Q: The target is a bacterial MoaD/ThiS family protein: MATIRIPTPLRPYTNGRSDLTVSGGTIGQVLDNLVQQYPALRAHIFNENGELRPFVNLFIGEDNINDLQGTHTPVKEEDRILLIPSIAGG

The starting nanobody, numbered sequentially along its chain, is: EVQLVESGGGLVQTGDSLRLSCAASGSLSGLGFMAWFRQAPGKQRELVARVLSSGRTYYADFAKVRFTISRDTAKQTVYLQMSSLRPEDTAVYYCAVLPEYSLYWGQGTQVTVSS

The predicted pose of the binder on its target:
């Protein structure tokens, strides 16, 4: 399971937790499992069509997933995922 | 705790160059990328450039011809060399660093480009 860091504005929707361990072999799977576990997060991460919202960025280590394989980027157990809302690019 | 000290901003003319610097200090274990972002009034903060611990760089489209990011690992300092500045480059420029999966932001330095 990988660790995802939740940005401060979204922590009310994760019971105040900043770091969550979530299962998934890809970023897409991790995000799907995350919002299943914390349904109130869904609208903050995905639009009505199930796509990532604009200006939501995910990093695995120091790499933006947009520079890798997007939501298909593989995730390993030791990986650290950072969610950054409200930036253009990254 | 991480401290970021930004410098190099100011008022310049169209076509001028500026060099921004940001020195990082404090608890920098596992320092990942260092980066520059910018934010104009009423707009979202946007990537200008990011340099990874490996030295690999990524640039926004508007920046990749006119701007150069670099880092000095010994000084834990990131630089942004900006050339051929235009009025649309006017913004507050923010340094960002990623030690131990925590993103830290500088206080910003104003760059103003007059026509």

A: Every structure and binding effect described here is a computational prediction, not a measurement.

Q: The first variant changes the binder's R to F at position 50, S to L at 53 and L to I at 98. On the target, R50 pairs with D67 and touches F59, E62 and G90, S53 hydrogen-bonds to E62, and L98 grazes G61 and L82. What happens?

A: Computed binding goes down sharply, with no reliable pose. Losing polar bonds from the CDR2 loop is a plausible cause.

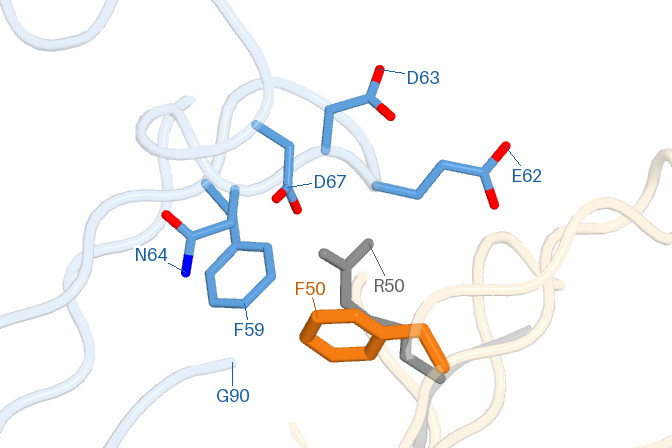
R to F at 50 near target F59, E62, D67 and G90, overlaid on the parent's pose, with the old side chain gray, the new orange and the target blue. Throughout, dashed lines are the polar contacts of just the one model drawn; only those that persist from model to model count as bonds in the text.

Q: What about L to P at 52, S to D at 53 and Y to W at 58? In CDR2, L52 and S53 meet target E62, while Y58 rests on target D67.

A: The predicted loss is large, and the binder's placement is uncertain. Proline may distort the loop, and aspartate may repel E62.

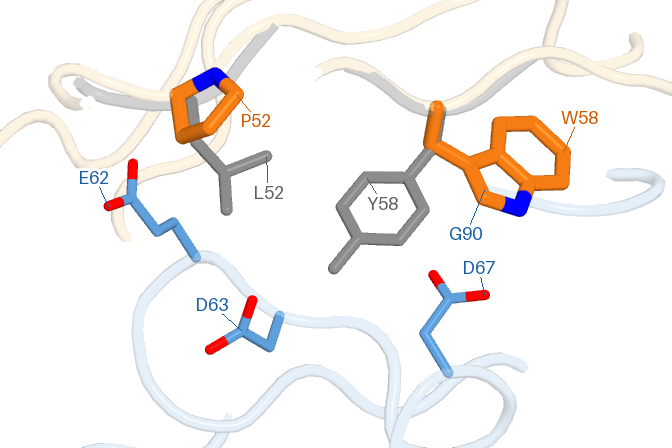
Y to W at 58 and L to P at 52, overlaid on the parent's pose near target E62 and D67.

Q: And Y to M at 58, against target D67, with L to V at 103, against target I84?

A: Predicted affinity is far lower, with no dependable pose. Losing the ring or shortening the side chain at 103 could weaken packing.

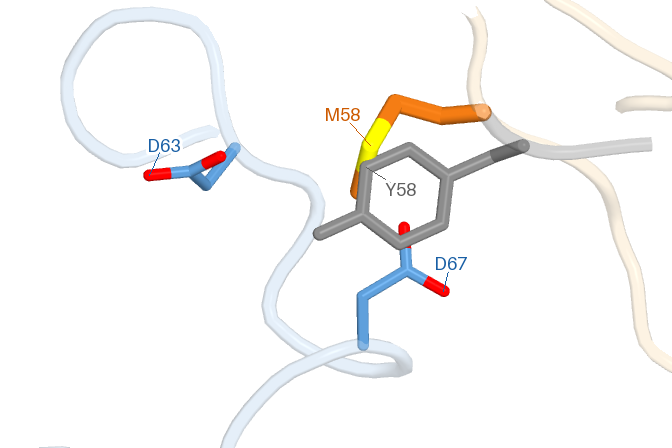
Y to M at 58 beside target D63 and D67.

Q: Next come G to D at 32, L to Y at 52 and S to D at 53. All three original residues meet target E62, G32 only faintly.

A: The predicted effect is strongly negative, and no convincing complex emerges. Added negative charge probably suits this acidic spot poorly.

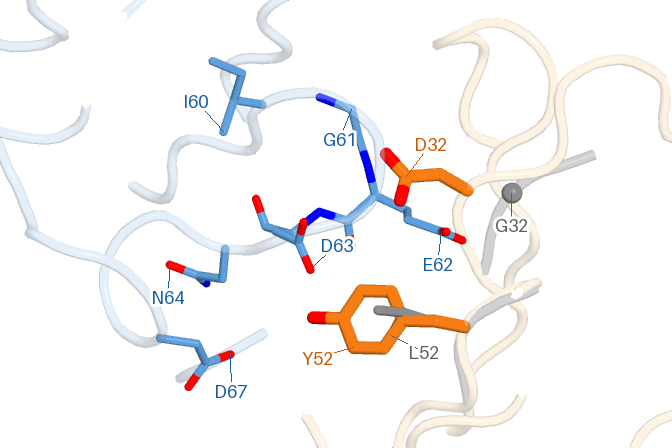
L to Y at 52 and G to D at 32, overlaid on the parent's pose around target E62.

Q: How about R to K at 50, the partner of target D67, and Y to T at 101, which touches target R5 and R80 from CDR3?

A: Predicted affinity decreases steeply, leaving the pose unresolved. Lysine keeps the charge but may miss arginine's hydrogen bonds, and threonine offers less surface than tyrosine.

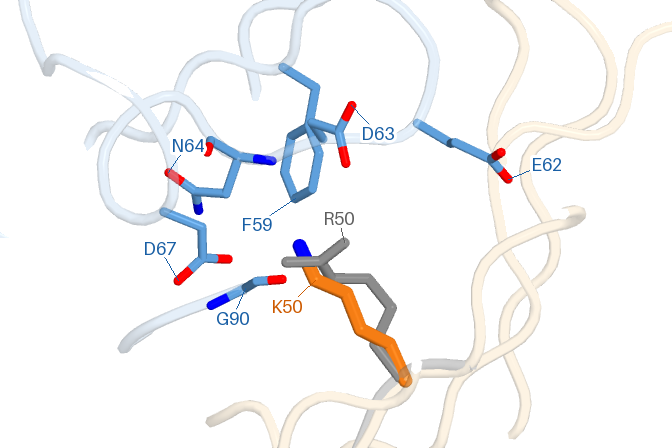
R to K at 50, overlaid on the parent's pose near target F59, D67 and G90.

Q: Take F to L at 33 and Y to R at 101. F33, in CDR1, lies against target F59 and E62, and Y101 against target R80.

A: There is a large predicted loss and no trustworthy pose. Two aromatic rings disappear, and the new arginine may be repelled by the target's own.

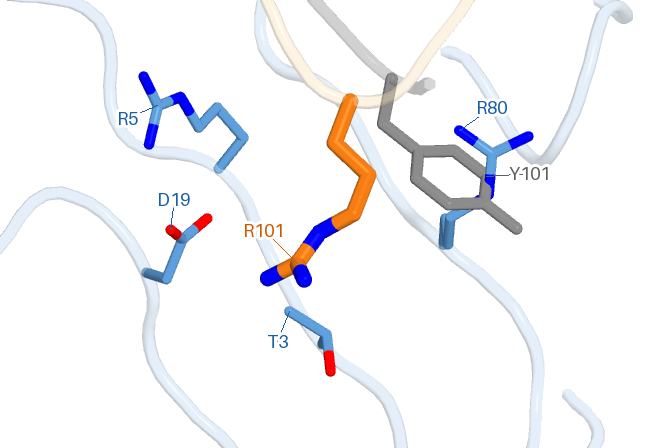
Y to R at 101 near target R5 and R80.

Q: What of P to V at 99, which has no lasting target contact, and L to I at 103, which touches target I84?

A: Predicted affinity increases, and this becomes the parent sequence. I103 reaches both L82 and I84, suggesting a better fit to that hydrophobic strand. V99 also lacks steady contact, though it could alter the loop's shape.

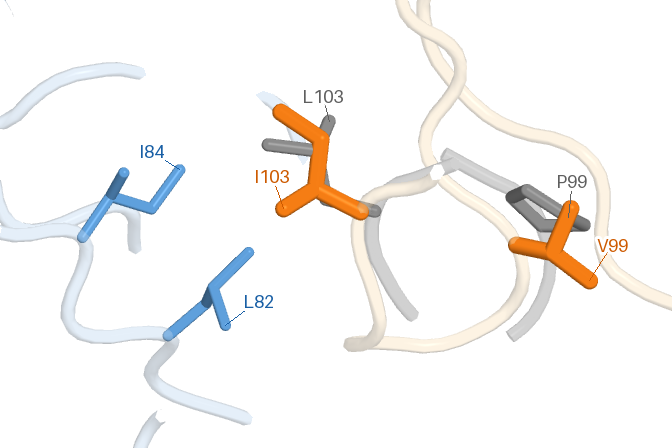
L to I at 103 and P to V at 99, with target L82 and I84.

Q: Consider F to Y at 33, Y to F at 58 and S to R at 102. On the target, F33 meets F59 and E62, Y58 meets D67, and S102 hydrogen-bonds to R5.

A: Computed binding falls a long way, without a credible pose. R102 may repel R5, or the added hydroxyl at 33 may not fit.

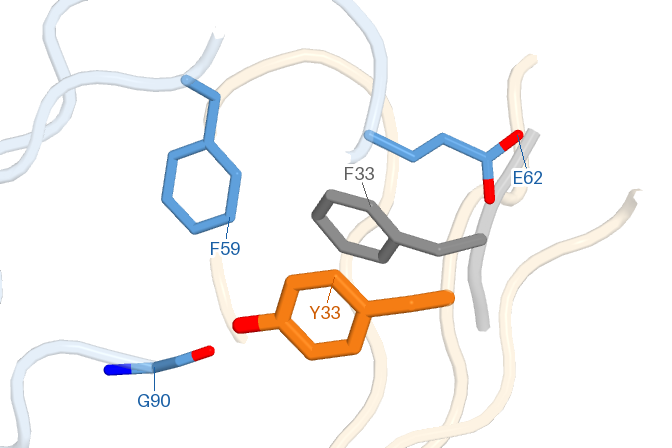
F to Y at 33 near target F59, E62 and G90.

Q: Then G to A at 32, S to L at 53 and Y to D at 101? G32 brushes target E62 and S53 bonds to it. Y101 now touches target T3, R5 and R80 and hydrogen-bonds to D19.

A: The predicted effect is heavily negative, with the pose in doubt. Losing serine's hydroxyl and tyrosine's broad surface could both matter.

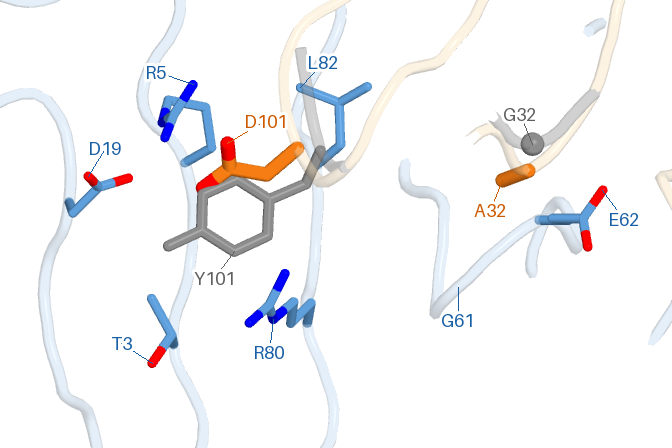
Y to D at 101 and G to A at 32, overlaid on the parent's pose near target R5, D19, E62 and R80.

Q: Suppose the swaps are Y to F at 58, against target D67, and S to D at 102, bonded to target R5?

A: Predicted affinity is essentially unchanged, so the parent sequence stays. F58 still rests on D67, suggesting the hydroxyl is dispensable. D102 forms a salt bridge with R5, without a net gain for the pair.

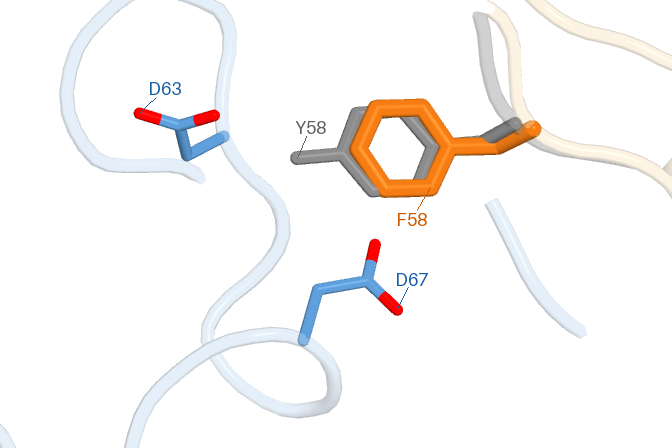
Y to F at 58 beside target D63 and D67.

Q: What about S to R at 53, L to Q at 98 and Y to H at 101? S53 and L98 contact target E62, and Y101 spans target T3, R5, D19 and R80.

A: Computed binding goes down. R53 forms a salt bridge with E62, Q98 bonds to G61's backbone, and H101 bonds to I81's backbone but loses D19. The new bonds may not repay the cost of shedding water.

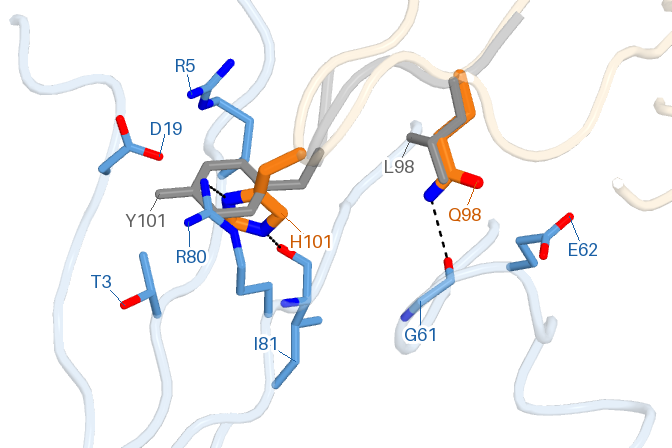
Y to H at 101 and L to Q at 98 near target R5, G61, E62 and I81.

Q: And S to T at 53, Y to W at 58 and I to Y at 103? These touch target E62, D67, and L82 with I84, respectively.

A: Predicted affinity is much lower, and no pose is well supported. Each side chain grows, so crowding is possible.

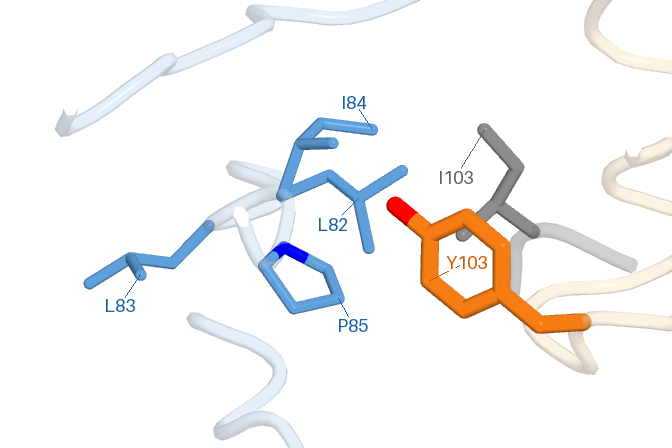
I to Y at 103 beside target L82 and I84.

Q: Now take L to H at 52, Y to F at 58 and E to N at 100. L52 lies on target E62, Y58 on target D67, and E100 forms a salt bridge with target R80.

A: The predicted effect is positive, and all three swaps enter the parent sequence. H52 hydrogen-bonds to E62's backbone and also touches D63, F58 keeps D67, and N100 gives up the bridge and merely grazes R5. Histidine's added contacts may explain it, but that swap is not isolated.

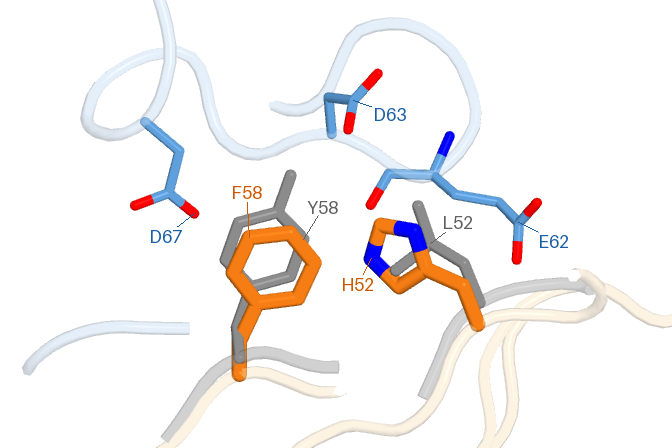
L to H at 52 and Y to F at 58 near target E62, D63 and D67.

Q: How about G to S at 30, S to D at 54 and S to D at 102? Only S102 has a steady contact, with target R5.

A: There is a predicted gain, and these swaps carry forward. D102 lies against R5 in a salt bridge, and the binder's R56 gains a bridge to target D63. S30 and D54 make no steady contact. Since D102 appeared earlier in a neutral pair, the gain may depend on the surrounding changes.

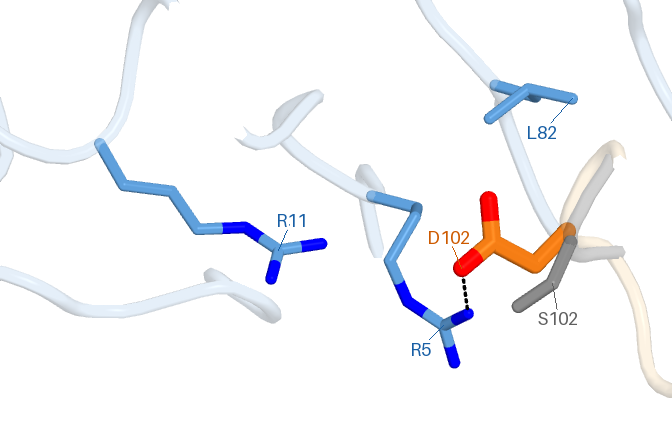
S to D at 102 near target R5, R11 and L82.

Q: What follows from G to S at 32, H to Y at 52 and D to R at 102? On the target, G32 skims E62, H52 meets E62 and D63, and D102 pairs with R5.

A: Computed binding drops greatly, with no reliable pose. Reversing the charge facing R5 is a likely contributor.

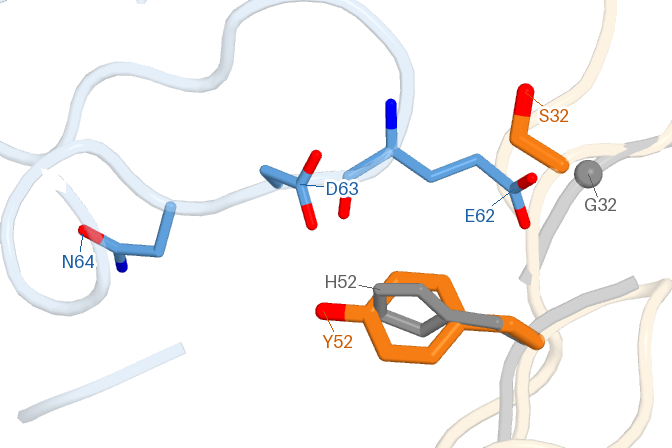
H to Y at 52 and G to S at 32, overlaid on the parent's pose near target E62 and D63.

Q: And H to K at 52, against target E62 and D63, with I to L at 103, against target L82 and I84?

A: Predicted affinity decreases. K52 forms a salt bridge with D63 but loses the backbone bond to E62, and L103 loses L82. Along the target's tail, the binder's F37 and R45 lose contacts while Q39 gains some. The new bridge apparently does not offset these losses.

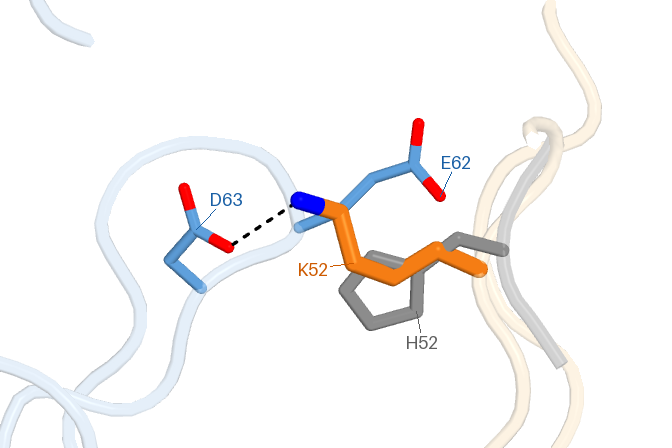
H to K at 52 beside target E62 and D63.

Q: Which design comes out best, and what does this target want?

A: With far higher predicted affinity than the start and a confidently modelled interface, the best is: EVQLVESGGGLVQTGDSLRLSCAASGSLSSLGFMAWFRQAPGKQRELVARVHSDGRTFYADFAKVRFTISRDTAKQTVYLQMSSLRPEDTAVYYCAVLVNYDIYWGQGTQVTVSS

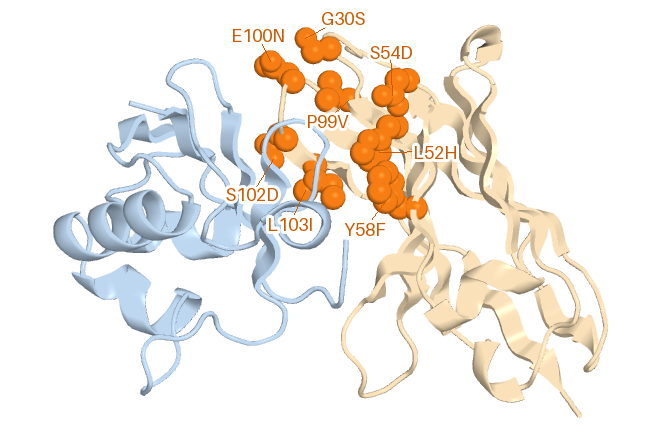
The final complex, with the target pale blue, the binder pale orange and changed side chains as orange spheres.

The predictions favor a binder that meets the target's acidic E62, D63 and D67 with hydrogen-bonding H52 and S53, positive R50 and R56, and a ring at 58. They favor aromatic F33 against target F59 and Y101 against target R80, hydrophobic I103 on target L82 and I84, and serine or aspartate at 102 facing target R5. Framework residues F37, R45, L47 and W105 hold the target's tail, I87 to G90.

Variants that replace F33, R50, S53 or Y101, enlarge G32, or put arginine at 102 all show predicted losses. Those swaps always come with others, so each is a caution rather than a proven cause.